# Mutational analysis of a nanobody designed against HPr

The target is HPr from an Opitutae bacterium, a small phosphocarrier protein. The site addressed here is a β-sheet surface that mixes aromatic, polar and charged side chains and is bordered by acidic loops.

Target sequence: MSEPFDSEDLAIRTEQLVVVNEMGVHARPAAMVVRITNKYEGQIWVEKEGQDDRVNGKSIMGIMMLAAGPGSKLTIFTNSPQADELFAELRQLFAGKFQDG

Starting nanobody: QVQLVESGGGSVQAGGSLRLSCAASGNILSFYIVGWFRQAPGKEREGVAALLPRPGITYYADSVKGRFTVSLDNAKNTVYLQMNSLKPEDTALYYCAALGRLPPRGRVRRSDFNYWGQGTQVTVSA

Structure prediction before any mutation:
């Protein structure tokens, strides 16, 4: 008898985050995102809701090309085995509005 | 409206090769993931390989790594599964499936795939 493998053999995880800071994801927030994403193994993709553009989540230029303004919904998907840690950091960053503490 | 049609299944001796094809009626680049699943008698359907057409990244189950290759022919709107070094345990009904919408949060699961082909039988004899 085999275990269910709905997604384990594919190992793709998703998270949706909302941009809540007034200036959106410009150069400094984008740099903060990639500082986080570059710590983790695997590949990370980001897509803005309503647009068919998919960018490399480890690329500052990729993140900036989303032009994600306030209220934008971003879907992050990844094959990283460290997805839980990655998403926790990203949730904290987005909820904190990209501010240095 | 989107239809996926598998072909290329058949019978082969252990150690042999087969190539499966999955032709899509819609634009294959519009999917987030195109995957190959298989189901052996009495077992649950399991993931075998996946392709993210954009940016063209492939993913494999551990049991087939190094033996199976998934690829895309965009001009023919077709995804292939090349199966080499086949073993009797690879015997199954093979399905092509596509994911047109990401789940908002969590793992991508078999139940998230919303387009499925009819399946093509692969039988590997000892």
């Amino acid at each position: 008898m085999s275990e269910p493998f709905d997604s384990e053999d594919l190992a793709i995880r998703t998270e949706q985050l909302v941009v809540v800071n007034e200036m959106g994801v410009h150069a400094r927030p984008a740099a903060m995102v990639v500082r986080i994403t570059n710590k983790y193994e695997g590949q990370i993709w980001v897509e803005k809701e309503g647009q068919d553009d998919r960018v490399n989540g480890k690329s500052i230029m990729g993140i900036m090309m989303l032009a994600a303004g306030p209220g934008s919904k971003l879907t992050i998907f990844t094959n990283s085995p460290q997805a839980d840690e990655l998403f926790a950091e990203l949730r904290q960053l987005f909820a904190g509005k990209f501010q240095d503490g | 409206q989107v239809q996926l049609v598998e072909s290329g299944g058949g019978s082969v001796q252990a150690g042999g090769s087969l190539r499966l094809s999955c032709a899509a009626s819609g634009n294959i680049l519009s999917f987030y993931i195109v995957g190959w699943f298989r189901q052996a008698p009495g077992k649950e359907r399991e993931g075998v390989a996946a392709l993210l057409p954009r940016p063209g990244i492939t993913y494999y189950a551990d049991s087939v790594k190094g033996r199976f290759t998934v690829s895309l022919d965009n001009a023919k709107n077709t995804v292939y599964l090349q199966m080499n070094s086949l073993k009797p345990e690879d015997t199954a009904l093979y399905y092509c499936a596509a994911l047109g919408r990401l789940p908002p949060r969590g793992r991508v699961r078999r139940s998230d795939f919303n387009y499925w082909g009819q399946g093509t039988q692969v039988t590997v004899s000892a």

All structures and effects on binding come from computation rather than experiment. Residues are numbered sequentially along each chain, without an antibody scheme. Each variant is built on, and compared with, the best design so far, termed the incumbent.

## 1. Val108 to Ile and Arg109 to Phe

In CDR3, Val108 rests against target Ile12 and pairs with its backbone, while Arg109 has no persistent partner. Mutated to Ile and Phe respectively, they give what is predicted to be a worse binder. No reliable binding geometry emerges, so neither mutation can be singled out, and both are dropped.

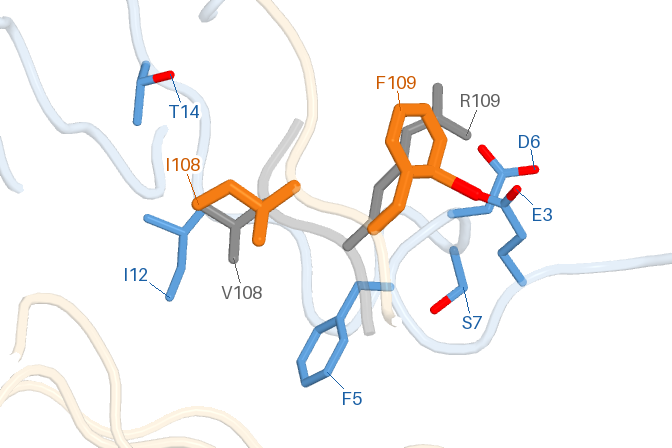
Val108 to Ile and Arg109 to Phe near target Asp6 and Ile12, with old side chains gray, new ones orange and target residues blue. These views use one predicted model apiece and draw its polar contacts as dashes; a bond that most other predictions lack is treated as absent in the text.

## 2. Arg105 to Gly

Arg105 of CDR3 forms a salt bridge with target Glu15. Carrying Gly here, the binder is expected to interact more weakly than the incumbent, which is retained. The variant's placement is uncertain, but glycine may make the loop too flexible to align with the target strand.

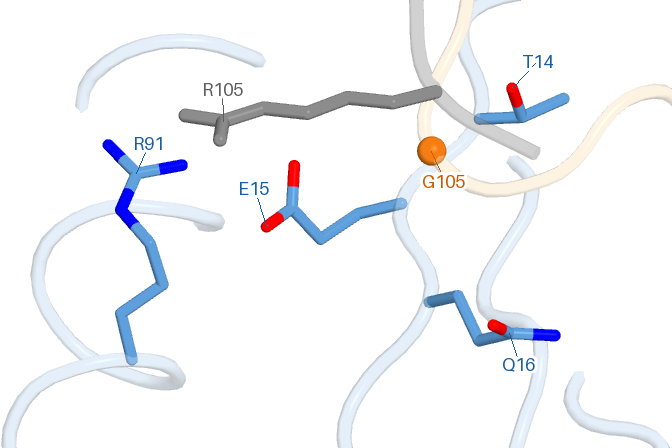
Arg105 to Gly, superimposed on the earlier pose, near target Thr14, Glu15 and Gln16.

## 3. Tyr32 to Asp

Tyr32 of CDR1 hydrogen-bonds to target Glu47 and lies against target Arg54 and Phe77. Per the model, binding after mutation to Asp moves neither up nor down appreciably, and Tyr stays. The binder shifts, forming salt bridges from its Asp32 to target Arg54 and from its Arg101 to target Glu47. These may compensate for the lost aromatic packing.

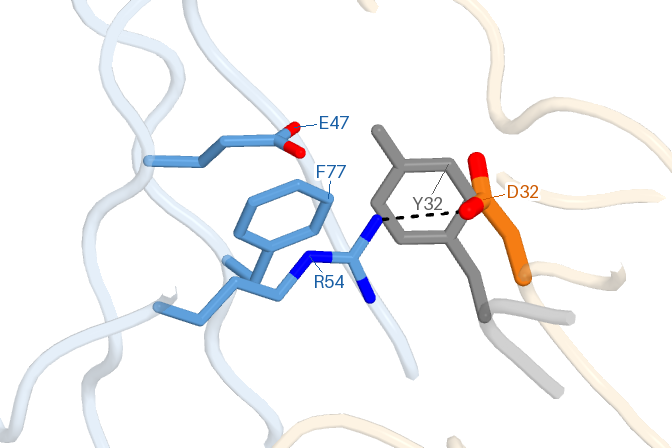
Tyr32 to Asp beside target Glu47, Arg54 and Phe77.

## 4. Leu52 to Glu

Leu52 of CDR2 only grazes target Ile12 and Phe77. In this binder, Glu boosts predicted binding, and the variant becomes the incumbent. Glu52 packs against target Ile12, while new backbone hydrogen bonds join binder Gly47 to target Ser7 and binder Thr58 to target Glu3. The carboxylate has no salt bridge in this structure, so the gain may arise indirectly, through engagement of the target's N-terminal segment.

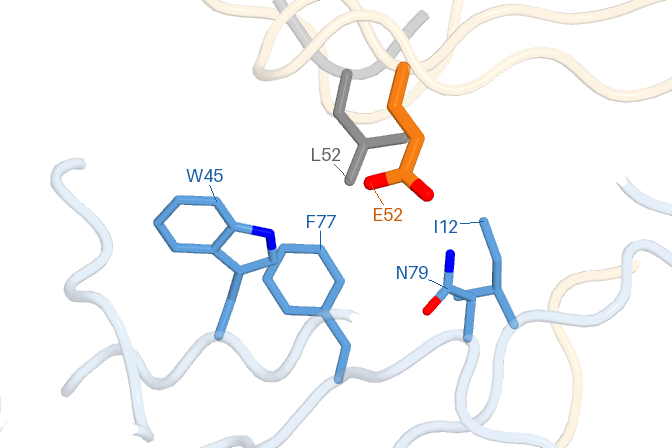
Leu52 to Glu among target Ile12, Trp45, Phe77 and Asn79.

## 5. Phe113 to Tyr

Phe113 of CDR3 makes a hydrophobic contact with target Leu10. Mutation to Tyr greatly destabilizes the modelled complex and is rejected. No dependable structure results, but since only a hydroxyl is added, the position plausibly lacks room or a hydrogen-bond partner for it.

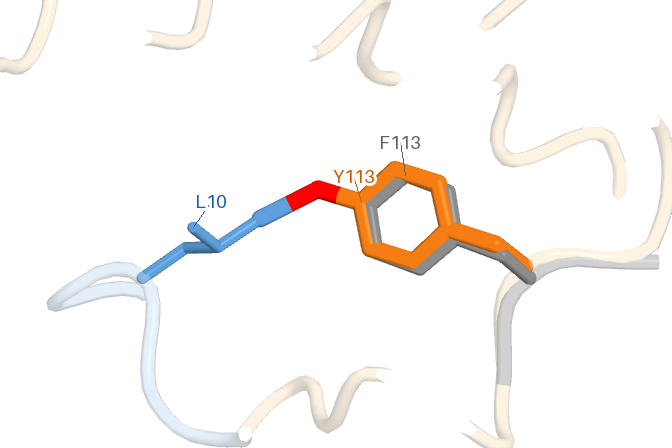
Phe113 to Tyr next to target Leu10.

## 6. Ile57 to Tyr and Arg107 to Gly

Ile57 of CDR2 contacts target Gln43, and Arg107 of CDR3 lies along target Asp9 and Arg13. With Tyr and Gly in their places, the prediction is a far worse binder, and the incumbent stands. The variant cannot be positioned with confidence; added bulk in CDR2 and a loosened CDR3 are both possible causes.

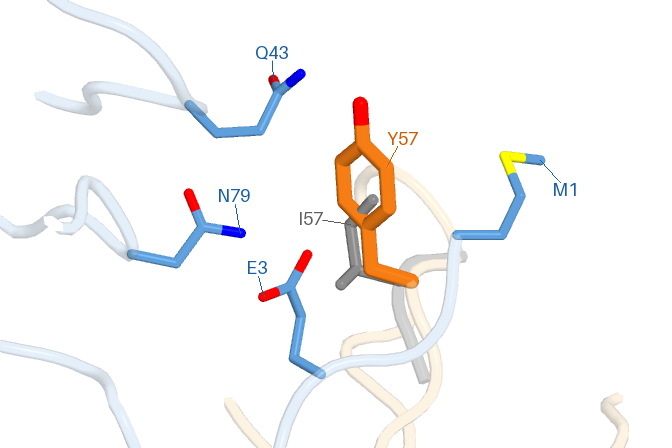
Ile57 to Tyr, overlaid on the earlier pose, near target Glu3, Gln43 and Asn79.

## 7. Arg105 to Gln

Binder Arg105 now combines its salt bridge to target Glu15 with a backbone hydrogen bond to target Thr14. Carrying Gln, the binder forms a computed interaction that roughly matches the incumbent's, and the mutation is not adopted. The hydrogen bond survives while the salt bridge disappears. The charge thus seems dispensable, which supports a conformational explanation for the glycine result.

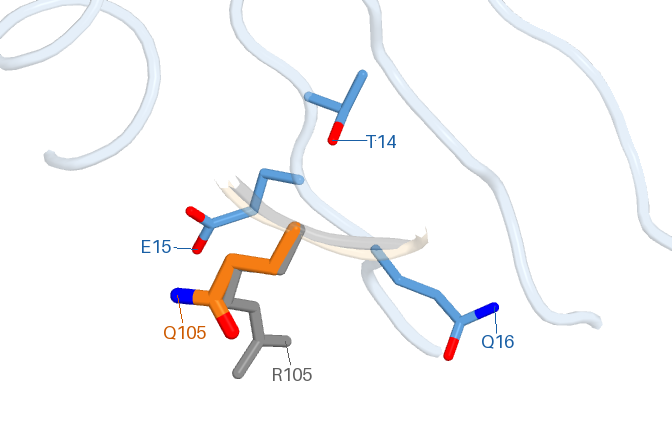
Arg105 to Gln alongside target Thr14, Glu15 and Gln16.

## 8. Ala50 to Leu, Gly106 to Gln and Arg107 to Met

Ala50 of CDR2 touches target Phe5; in CDR3, Gly106 hydrogen-bonds to target Thr14 and Arg107 contacts target Asp9 and Arg13. After mutation to Leu, Gln and Met, modelled binding moves sharply downward, and none is kept. No trustworthy pose is obtained. A side chain at position 106 could disturb the close backbone pairing, although the other mutations may matter as much.

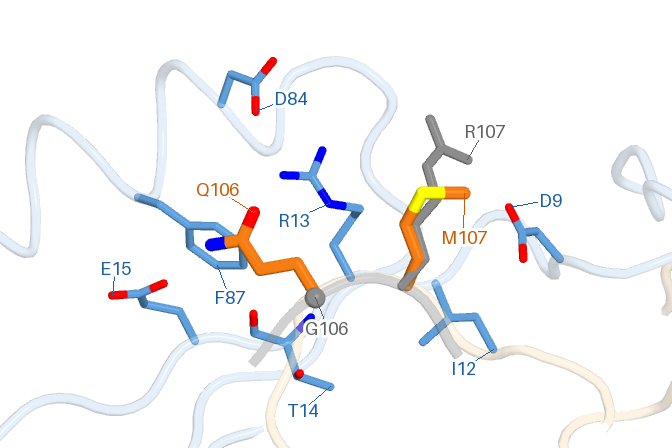
Gly106 to Gln and Arg107 to Met, placed on the earlier pose, near target Asp9, Arg13 and Thr14.

## 9. Glu52 to Thr, Thr58 to Tyr and Leu102 to Trp

Binder Glu52 meets target Ile12, binder Thr58 pairs with the backbone of target Glu3, and Leu102 of CDR3 sits against target Thr14, Thr75 and Phe77. Introducing Thr, Tyr and Trp greatly reduces predicted binding, so the incumbent remains. The arrangement of the complex is unresolved. Tryptophan may be too large for the leucine's site, but its effect is not isolated.

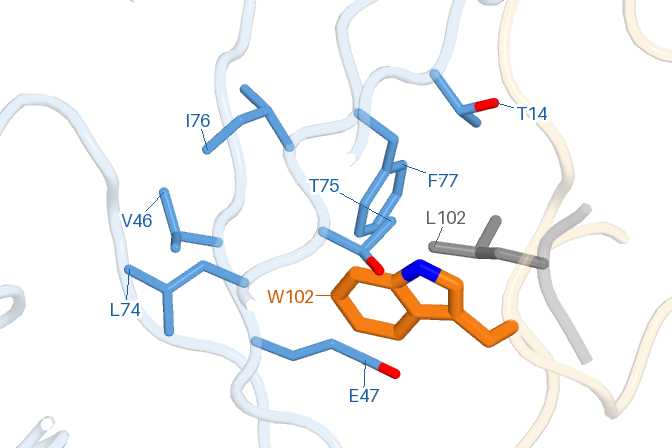
Leu102 to Trp, superimposed on the earlier pose, facing target Thr14, Thr75 and Phe77.

## 10. Pro55 to Phe, Thr58 to Ile and Arg110 to Gly

Pro55 of CDR2 rests on target Trp45, while binder Thr58 and Arg110 make backbone hydrogen bonds to target Glu3 and Glu8, respectively. Together, Phe, Ile and Gly stabilize the computed complex, giving a new incumbent.

In a shifted pose, Phe55 and Ile58 both pack against target Trp45, and Ile58 also reaches target Ile12 and makes a backbone hydrogen bond to target Asn79. Gly110 preserves the bond to Glu8, and framework Phe37 moves from target Phe5 to Leu10. Better hydrophobic coverage of the sheet is a plausible explanation, though credit belongs to the set.

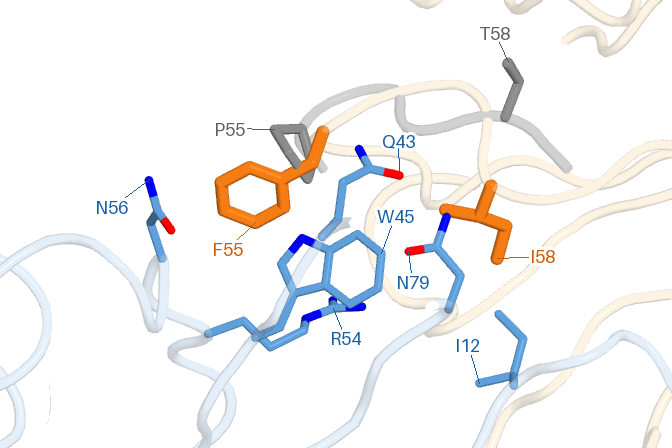
Thr58 to Ile and Pro55 to Phe near target Ile12, Trp45 and Asn79, with the old binder overlaid on the new pose.

## 11. Arg54 to Tyr

The binder's Arg54, in CDR2, forms a salt bridge with target Asp52 but lies near the target's own Arg54. Mutation to Tyr yields what is expected to be a much worse binder and is discarded. Without a credible pose the cause is uncertain, but attraction to the acidic loop may outweigh repulsion between the arginines.

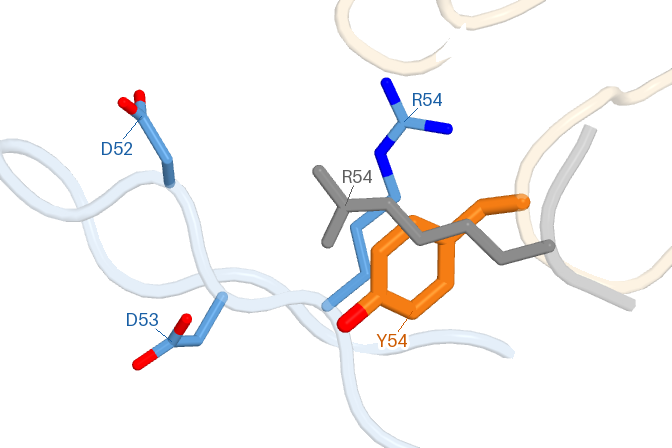
Binder Arg54 to Tyr near target Asp52, Asp53 and Arg54.

## 12. Ser30 to Leu

Ser30 of CDR1 has only marginal contact with target Arg54. With Leu here, the predicted interaction is about as strong as that of the incumbent, which keeps its place. Leucine is equally peripheral, so its extra hydrophobic surface apparently finds little to bury.

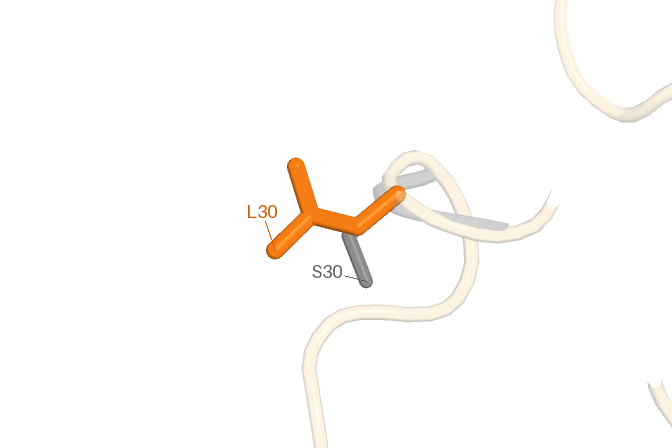
Ser30 to Leu, with no target residue near enough to be drawn.

## 13. Pro104 to Asn and Gly110 to Arg

In CDR3, Pro104 and Gly110 pair with the backbones of target Gln16 and Glu8, respectively. Per the model, binding moves downward after mutation to Asn and Arg, and neither is retained.

Both backbone bonds persist, Asn104 adds packing against Gln16, and Arg110 gains a salt bridge to Glu8. However, framework Arg45 loses its own salt bridge to that glutamate. The arginines may compete for one partner, or removing proline may relax the loop.

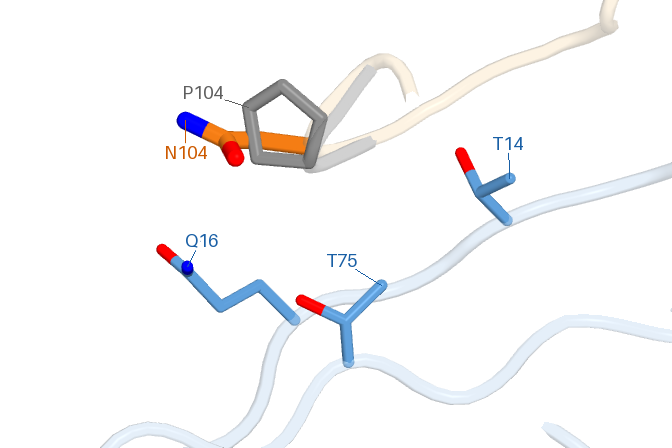
Pro104 to Asn near target Thr14, Gln16 and Thr75.

## 14. Tyr32 to Asp, Glu52 to Asn and Ile58 to Asn

Binder Tyr32 contacts target Glu47, Arg54 and Phe77. In CDR2, Glu52 by now touches target Trp45 and forms a salt bridge with target Arg54, while Ile58 covers target Ile12 and Trp45. Substituting Asp, Asn and Asn reduces computed binding, leaving the incumbent in place.

Asp32 again pairs with target Arg54, but Asn52 loses its salt bridge, and Asn58 makes backbone hydrogen bonds without the hydrophobic packing. Because Asp32 alone is neutral in the starting design, the CDR2 mutations are the likelier cause.

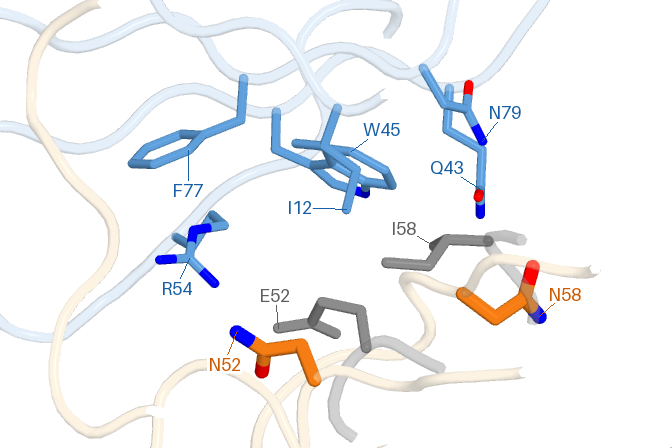
Ile58 to Asn and Glu52 to Asn among target Ile12, Trp45, Arg54 and Asn79.

## 15. Ile57 to Ala and Arg105 to Gln

Binder Ile57 now only brushes target Gln43, while binder Arg105 bonds to target Thr14, Glu15 and Gln16. The combination of Ala and Gln is predicted to stabilize the complex and becomes the incumbent.

Ala57 remains marginal, and Gln105 keeps only the backbone hydrogen bond to Thr14, so the contacts do not explain the gain. The earlier neutrality of Gln105 hints at a role for Ala57, but that comparison involves a different incumbent.

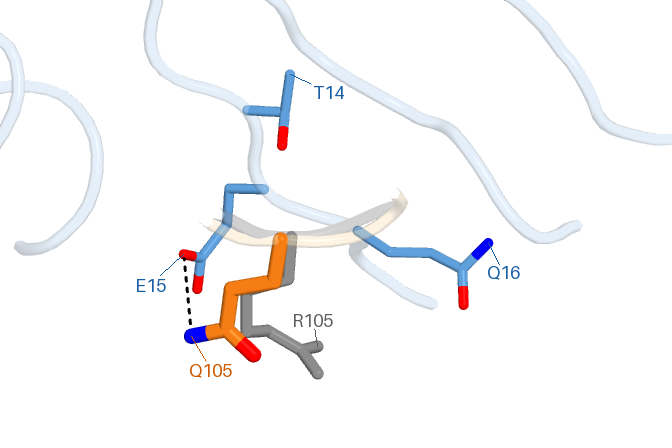
Arg105 to Gln beside target Thr14, Glu15 and Gln16.

## 16. Arg107 to Pro

Binder Arg107 forms salt bridges with target Glu3 and Asp9 while lying against the like-charged target Arg13. With Pro here, the model indicates a worse binder, and the mutation is set aside. Proline scarcely reaches these residues, suggesting that the lost charge pairing costs more than any relief from repulsion returns.

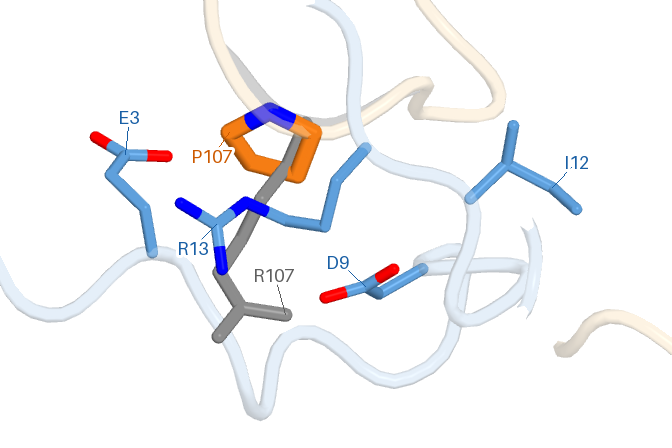
Arg107 to Pro near target Glu3, Asp9, Ile12 and Arg13.

## The resulting design and the target's preferences

The best design overall is variant 15, which carries Leu52 to Glu, Pro55 to Phe, Ile57 to Ala, Thr58 to Ile, Arg105 to Gln and Arg110 to Gly. Its predicted binding is far better than that of the starting nanobody, and its interface is modelled with moderate confidence.

Final sequence: QVQLVESGGGSVQAGGSLRLSCAASGNILSFYIVGWFRQAPGKEREGVAALEPRFGAIYYADSVKGRFTVSLDNAKNTVYLQMNSLKPEDTALYYCAALGRLPPQGRVRGSDFNYWGQGTQVTVSA

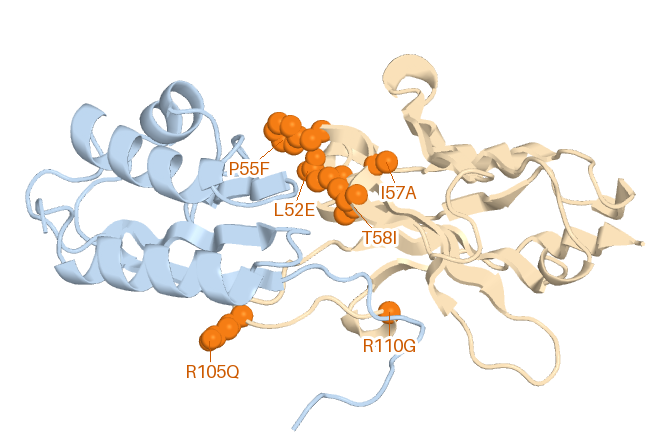
The final complex, with the target pale blue, the binder pale orange and side chains that differ from the start as orange spheres.

The predictions favor a CDR3 that follows the target from Glu8 to Gln16, pairing backbone to backbone through binder positions 104, 106, 108 and 110. Hydrophobic side chains accompany this pairing: Leu102 against target Thr14, Thr75 and Phe77, Val108 against target Ile12, and Phe113 against target Leu10. In CDR2, the favored combination places Phe55 and Ile58 on target Trp45, with a small residue at position 57.

Charge appears useful at selected positions. Binder Arg107 meets target Glu3 and Asp9, binder Arg54 meets the target's Asp52–Asp53 loop, and binder Glu52 meets target Arg54. Position 105, by contrast, accepts neutral Gln, and positions 30 and 32 tolerate Leu and Asp as single mutations.

The predictions argue against adding a hydroxyl to binder Phe113, placing glycine at 105, or giving up the arginines at 54 and 107. More tentatively, since these mutations occur only in combinations, they disfavor added bulk at 102 and 106 and short, neutral polar side chains at 52 and 58.